# A nanobody against a PD-(D/E)XK nuclease domain-containing protein

The target was a PD-(D/E)XK nuclease domain-containing protein.

Target sequence: MDRPQGNIANSSGTVLEQNVVSTFKAKGFEVVKYSFWEKNKNKYGGELILKNVPFESIYGHKAYTEFLLKSKKYNLEIRIECKWQQSPGSVDEKLPYLYLNCVESMLENHIIIIIDGGGYKEGALKWIKESARTRKYQNSNMKNIQIMNIVEFMTWANNNF

Starting nanobody, numbered sequentially along the chain: QVQLQESGGGLVQAGGSLRLSCAVSGSIRSINAAGWYRQAPGKQREFVASITSEGITNYRDSVKGRFTISRDNAKNTVYLQMNSLKPEDTAVYYCNANLSRVDRPQLVSEYWGQGTQVTVSS

Co-folded model of the target and the binder:
């Protein structure tokens, strides 16, 4: 879901975003807006959840993902996108667009897409999971794209952080 | 704890060959993907070659047919065989790997080596 500057999520996006924030705050990560961090990087420690993280889309437009997880302790940078849909709708058709942006536009080699709400069609979820697993359309083949629901994400975070 | 160490660089005449090695040390569970990048003075770092855990390779167009990437899983080592070297191949070559550690098997992290100099004289 593309949102304007100002970073106010709708109720669907707020649920997943609040879970990501709460999870990593409990693990000692500092939550900072990307634009504030970018201008004053030396004021911040090595364990961060950056919010409202920009990229240039495959259409050449400025776009944002919800988070960038940065950790010196764990030696990683992970871009995190949150997608929530409770009933079938046009968001299913946007999953290929999201996937192509992960492959072609986002700078990070590790990307987690959190998809939940129960409303995505099975074929859309299967397609994006299989595409990530097989590295579909990747030129360098260096990207690790993981698809998770919120329970899987929290389990992953608790097992690794 | 995890370290990537490049070796095999040096000075070589145009048309010659070098084999770069990237030894991965530490308690690693798996290398998800690994590759080589290079940077000449005053230029941006550029992709050279990559290899996935499934053995899928990719190459920058300018090195395709001359360079071969491979891996030895038993030694946790990634190789770049560079043949028919040209002066424009002169650069510091960096190993890059996305890998997981034994103690965090589901957490894939990115690691870089310190680089090895390759100089191709005419």

The structures and binding effects described here are plausible, but they are predictions, and none was measured.

## N to K at position 98

The first mutant changed N to K at position 98, in the binder's CDR3, and was a poorer predicted binder than the starting design. N98 had made a hydrogen bond to the backbone of the target's loop residue M142. With lysine there, the nanobody could not be placed reliably on the target. A long, positively charged side chain may have been a poor substitute for a neutral amide beside this backbone. The starting design remained the template, the design on which the next edit was made.

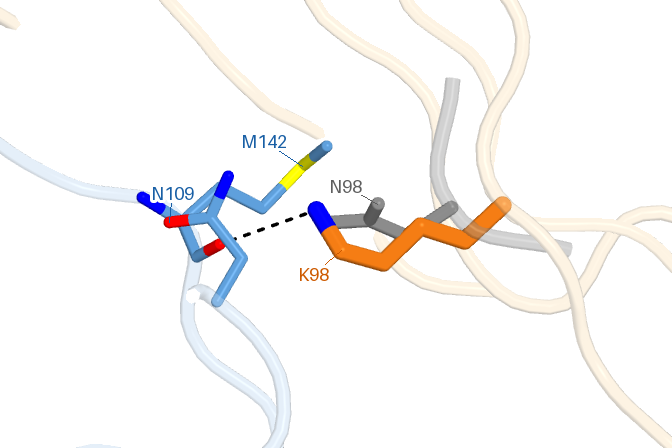
N to K at binder position 98, with the old side chain in gray, the new one in orange and target residues N109 and M142 in blue. Each close-up shows one of several predicted models, with close polar atoms joined by dashes; a bond that most other predictions lack is treated as absent in the text.

## S to A at position 50

Changing S to A at position 50, in CDR2, made the modelled interaction much weaker. The serine had hydrogen-bonded to the backbone of target S140 while resting against target M142, and the mutant had no dependable binding pose. Alanine is serine without its hydroxyl, so that small polar group probably helped to locate the target loop against the binder. The edit was discarded.

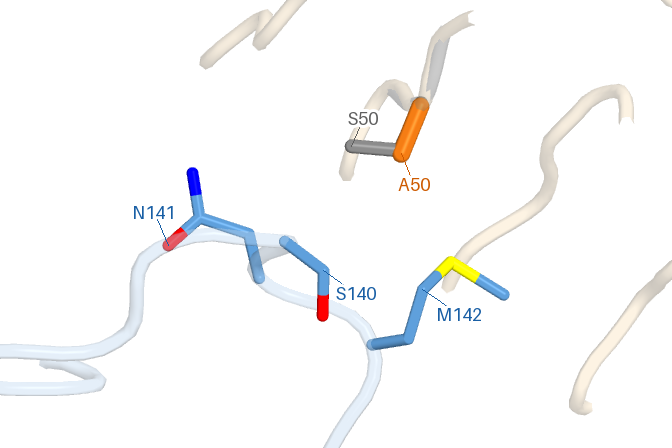
S to A at binder position 50, superimposed on the template's pose beside target S140, N141 and M142.

## V to H at position 108

The edit of V to H at position 108, in CDR3, gave a better predicted binder. V108 had used its backbone to hydrogen-bond to target H110, whereas the histidine only grazed that residue. The gains lay elsewhere: binder Y37 bonded to the backbone of target M142, binder F47 settled against target N141, and binder E54 formed a salt bridge with target R133.

In exchange, binder N32 lost a hydrogen bond to target R135, binder S50 lost its bond to the backbone of target S140, and binder A33 drew away from target M142. The benefit therefore seemed to come from a readjustment across the interface, since the histidine's own contacts did not explain it. This mutant became the template.

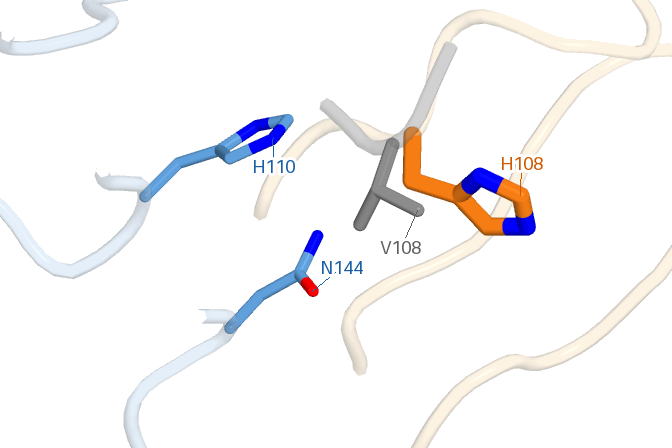
V to H at binder position 108, shown with target H110 and N144.

## N to L at position 32

With N to L at position 32, in CDR1, the modelled interaction weakened. N32 had been in only light contact with target R135 and N144, and leucine found no lasting partner at all. The whole nanobody shifted. Several contacts of the starting design returned, including hydrogen bonds from binder S50 and N58 to the target backbone, but binder Y37 lost its bond to target M142, and binder F47 and T52 no longer lay against target N141 and R135, respectively. A nonpolar side chain may have been ill suited to these polar neighbours, and N32 was kept.

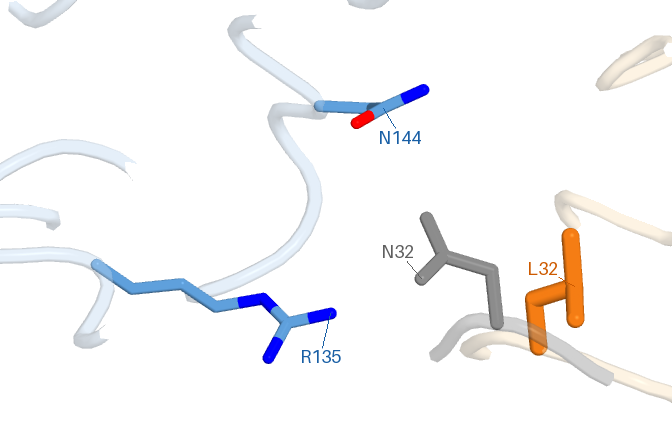
N to L at binder position 32, near target R135 and N144.

## A to T at position 34 and N to D at position 58

This mutant combined A to T at position 34, in CDR1, with N to D at position 58, in CDR2, and was a far poorer predicted binder. In the template, A34 had brushed target M142 and N58 had leaned on target Q138. After the edits, no trustworthy arrangement of the complex emerged. Aspartate could have brought a charge where a neutral group fitted better, or threonine could have disturbed the surroundings of the methionine, but the pair did not separate these possibilities. Neither edit was retained.

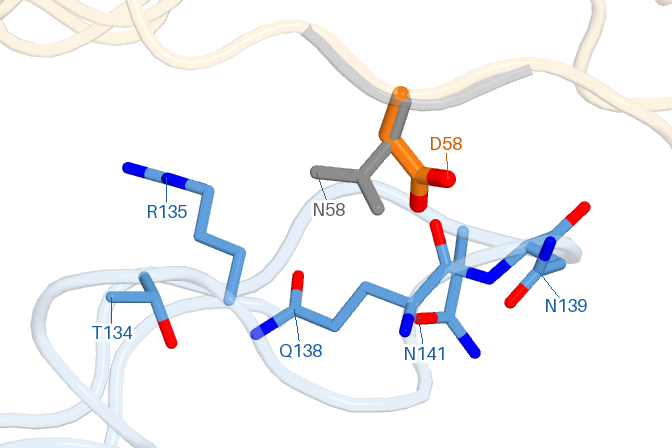
N to D at binder position 58, overlaid on the template's pose with target T134, R135, Q138, N139 and N141.

## A to V at position 34 and E to D at position 110

Together, A to V at position 34, in CDR1, and E to D at position 110, in CDR3, strengthened the modelled interaction. Valine touched target M142 as lightly as alanine had. Binder E110 had lain against target N109 and hydrogen-bonded to it, while the shorter aspartate scarcely reached it.

Elsewhere, binder L107 lost its packing against target Y74, and binder R104 was no longer close to target K73. Relief of the repulsion between those positive charges may have outweighed the lost contacts, although neither edit could be credited alone. Both were carried into the new template.

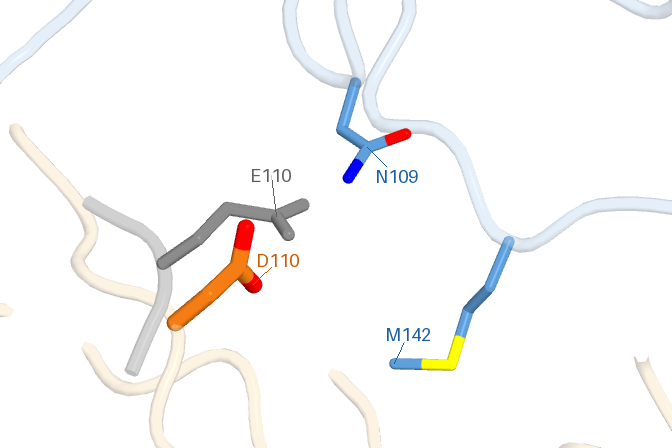
E to D at binder position 110, with target N109 and M142.

## N to V at position 58

Predicted binding fell sharply on changing N to V at position 58. This CDR2 asparagine had rested against target Q138, and the valine mutant could not be positioned with any confidence. Valine branches close to the backbone and has no polar group to offer a glutamine. Together with the earlier mutant containing aspartate here, the result suggested a preference for a neutral amide. The template kept N58.

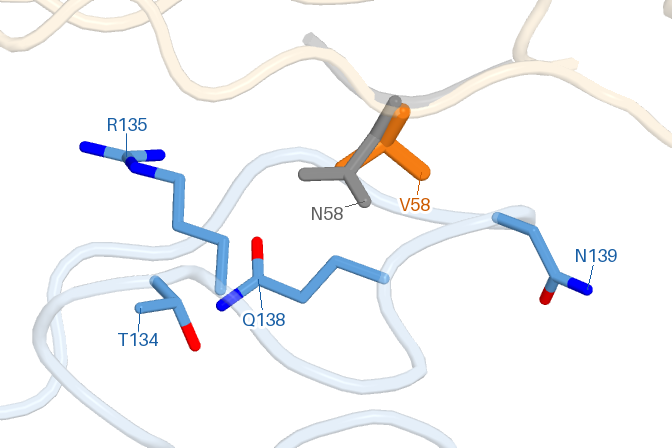
N to V at binder position 58, placed on the template's pose next to target T134, R135, Q138 and N139.

## G to W at position 35

The edit of G to W at position 35, in CDR1, produced a much poorer predicted binder. Glycine had made only marginal contact with target M142, and with tryptophan the binding pose became uncertain. The lack of a side chain probably left room for the target loop, room that a large indole ring would have filled. Glycine stayed.

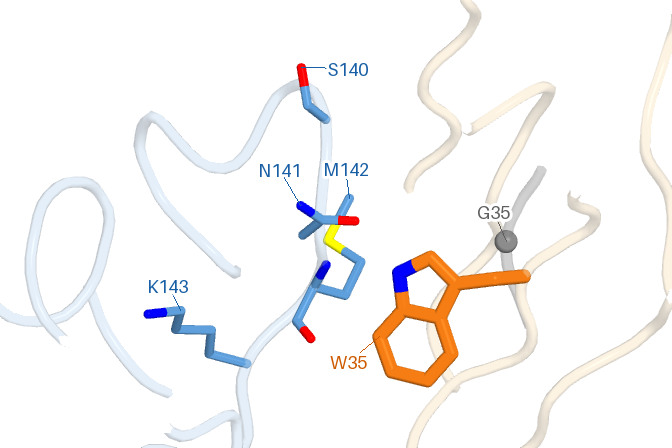
G to W at binder position 35, beside target S140, N141, M142 and K143.

## A to Y at position 33

The modelled interaction became far weaker with A to Y at position 33, also in CDR1. The alanine had sat just within reach of target R135 and M142, whereas the tyrosine mutant gave no reliable complex. A methyl group apparently fitted near those long target side chains where an aromatic ring did not. The template was unchanged.

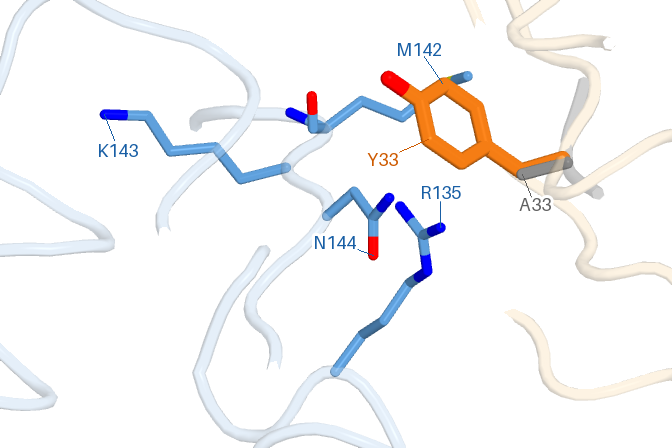
A to Y at binder position 33, superimposed on the template's pose with target R135, M142, K143 and N144.

## N to Q at position 98

Changing N to Q at position 98, in CDR3, yielded a better predicted binder. In this template, N98 no longer held any consistent contact with the target. Glutamine hydrogen-bonded to target R135 and to the backbone of target M142, and it also packed against that methionine. Its extra methylene group seemed to carry the same amide far enough to reach these partners.

Length alone was unlikely to be the reason, because lysine had lowered predicted binding in the starting design. A neutral amide can both donate and accept hydrogen bonds, whereas a charged lysine side chain can only donate and would be repelled by a nearby arginine. Q98 joined the template.

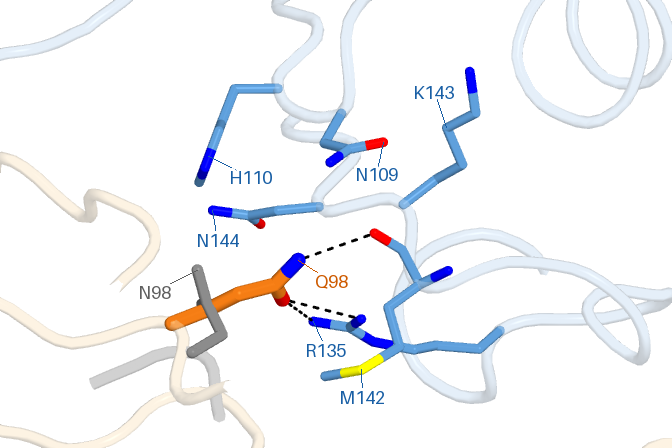
N to Q at binder position 98, among target N109, H110, R135, M142, K143 and N144.

## A to Y at position 33, alongside Q98

Made in the template that now contained Q98, the edit of A to Y at position 33 greatly weakened the modelled interaction. A33 had still been in slight contact with target R135 and M142, and tyrosine again left the nanobody without a credible pose. The glutamine's bonds to those same target residues evidently did not make the ring acceptable, so alanine was retained.

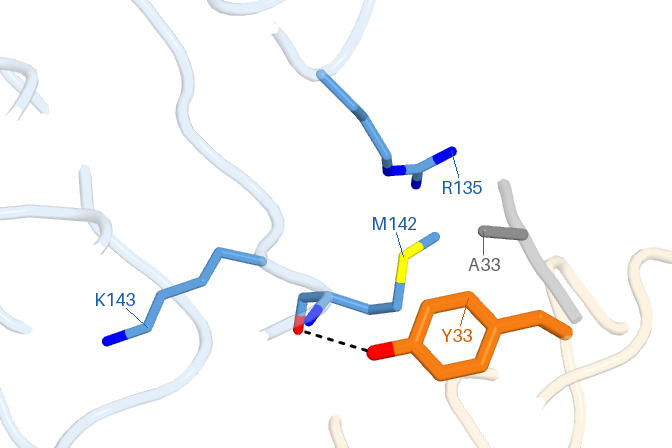
A to Y at binder position 33, with target R135, M142 and K143.

## H to V at position 108 and S to T at position 109

The next mutant paired H to V at position 108 with S to T at position 109, both in CDR3, and its modelled interaction was stronger. By this stage H108 was making a backbone hydrogen bond to target H110, and the restored valine kept it. Binder S109 had only skimmed target Y74, N75, L76 and H110, but threonine packed against L76, on a target strand. In addition, binder Q106 gained a hydrogen bond to target N159, and binder D110 came to rest on target H110.

Threonine's added methyl group was a plausible match for leucine, although the paired edits left its contribution unproven. Histidine and valine at position 108 had now each appeared in an improved mutant, suggesting that the choice there depended on context. Both edits were carried forward.

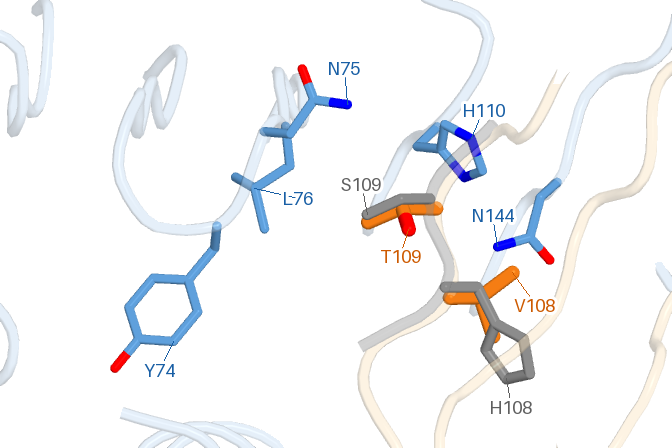
H to V at binder position 108 and S to T at position 109, with target Y74, N75, L76, H110 and N144.

## G to S at position 35

A far poorer predicted binder resulted from G to S at position 35, in CDR1. Serine, like glycine, made only faint contact with target M142, but the surrounding contacts suffered. Binder Y37 stopped packing against the methionine, and binder Q98 lost both its bond to that residue's backbone and its packing against target H110. Since serine and tryptophan were both so costly, the position probably had little room for any side chain, or needed the backbone freedom of glycine. The edit was dropped.

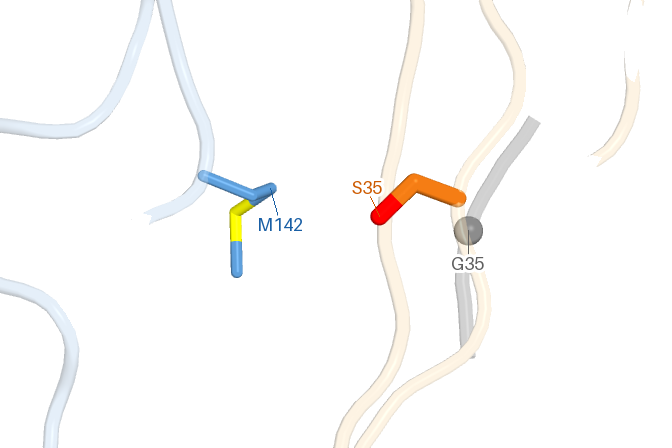
G to S at binder position 35, next to target M142.

## Q to N at position 98

On changing Q to N at position 98, in CDR3, the modelled interaction grew weaker. Glutamine had packed against target H110 and M142 and hydrogen-bonded to target R135 and the M142 backbone. Asparagine merely brushed target R135 and N144. The losses also spread, as binder D61 gave up a hydrogen bond to target N139 and binder D110 lost both bonding and packing with target H110. This reversal supported the inference that the amide needed glutamine's reach, and Q98 remained.

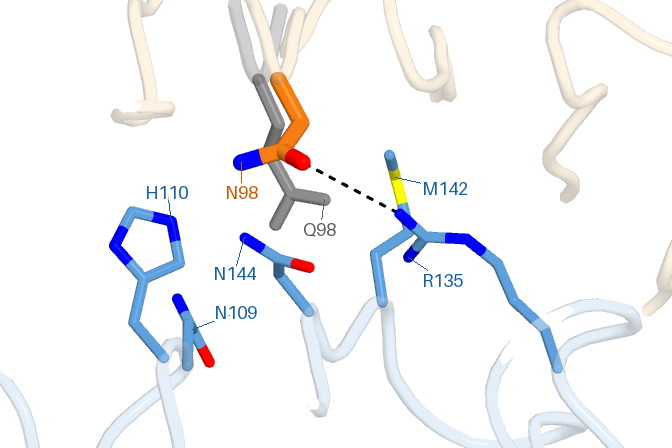
Q to N at binder position 98, shown with target N109, H110, R135, M142 and N144.

## T to F at position 52 and I to F at position 56

Two CDR2 edits, T to F at position 52 and I to F at position 56, together made a poorer predicted binder. The rings kept the partners of the residues they replaced, with position 52 against target R135 and position 56 against target T134. Binder D110 even gained a hydrogen bond to target N109, so the contacts did not explain the decline. The template kept T52 and I56.

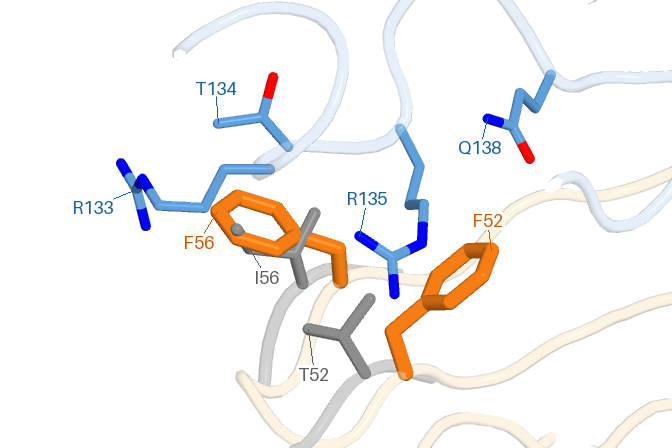
T to F at binder position 52 and I to F at position 56, beside target R133, T134, R135 and Q138.

## V to H at position 34

The edit of V to H at position 34, in CDR1, left predicted binding essentially unchanged. Both residues made only glancing contact with target M142. Unlike its neighbours at 33 and 35, this position accepted a larger side chain, perhaps because it pointed away from the closest part of the interface. With no clear gain, valine was kept.

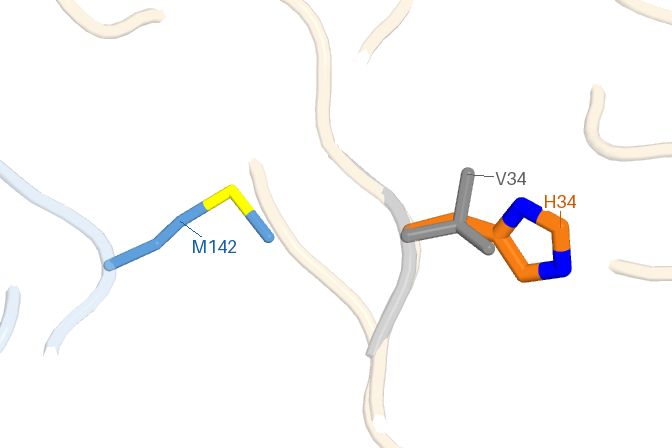
V to H at binder position 34, near target M142.

## The final design

The best design overall was the template that emerged from the paired edits at positions 108 and 109. It was a far better predicted binder than the start, and its interface was modelled with confidence. It carried A to V at position 34, N to Q at position 98, S to T at position 109 and E to D at position 110, while position 108 had returned to its original valine.

Final sequence: QVQLQESGGGLVQAGGSLRLSCAVSGSIRSINAVGWYRQAPGKQREFVASITSEGITNYRDSVKGRFTISRDNAKNTVYLQMNSLKPEDTAVYYCNAQLSRVDRPQLVTDYWGQGTQVTVSS

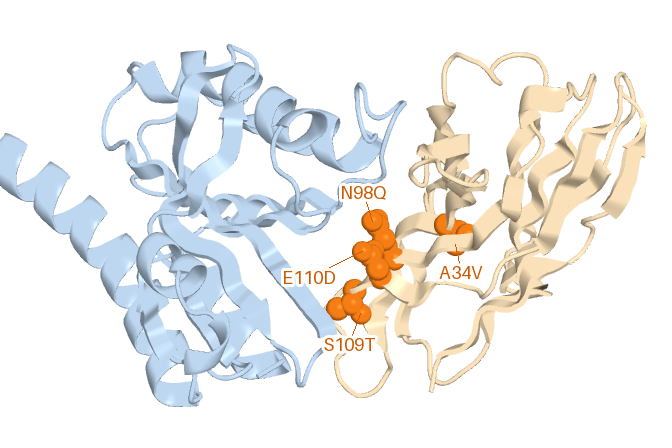
The final complex, with the target in pale blue, the binder in pale orange and the side chains that differ from the start as orange spheres.

## What the target wanted from a binder

The predictions favored a close fit around target M142, supplied by the binder's aromatic Y37 and F47, a small hydroxyl-bearing residue at 50, and a neutral amide at 98 long enough to reach both the M142 backbone and target R135. In CDR2 they favored asparagine at 58 against target Q138, with acidic E54 paired to target R133 and moderately sized residues at 52 and 56. Along CDR3, hydrophobic L107 lay among target Y74, L76, W156 and F161, and the backbone at 108 bonded to target H110. Threonine at 109 and aspartate at 110 completed this stretch, though each was tested only alongside another edit.

The predictions argued against replacing the binder's G35, putting a bulky ring at 33, removing the hydroxyl at 50 or giving up the amide at 58. Less severely, they disfavored leucine at 32, lysine or asparagine at 98, and paired phenylalanines at 52 and 56. Near target M142, they favored keeping positions 33 and 35 small, however little those residues appeared to touch.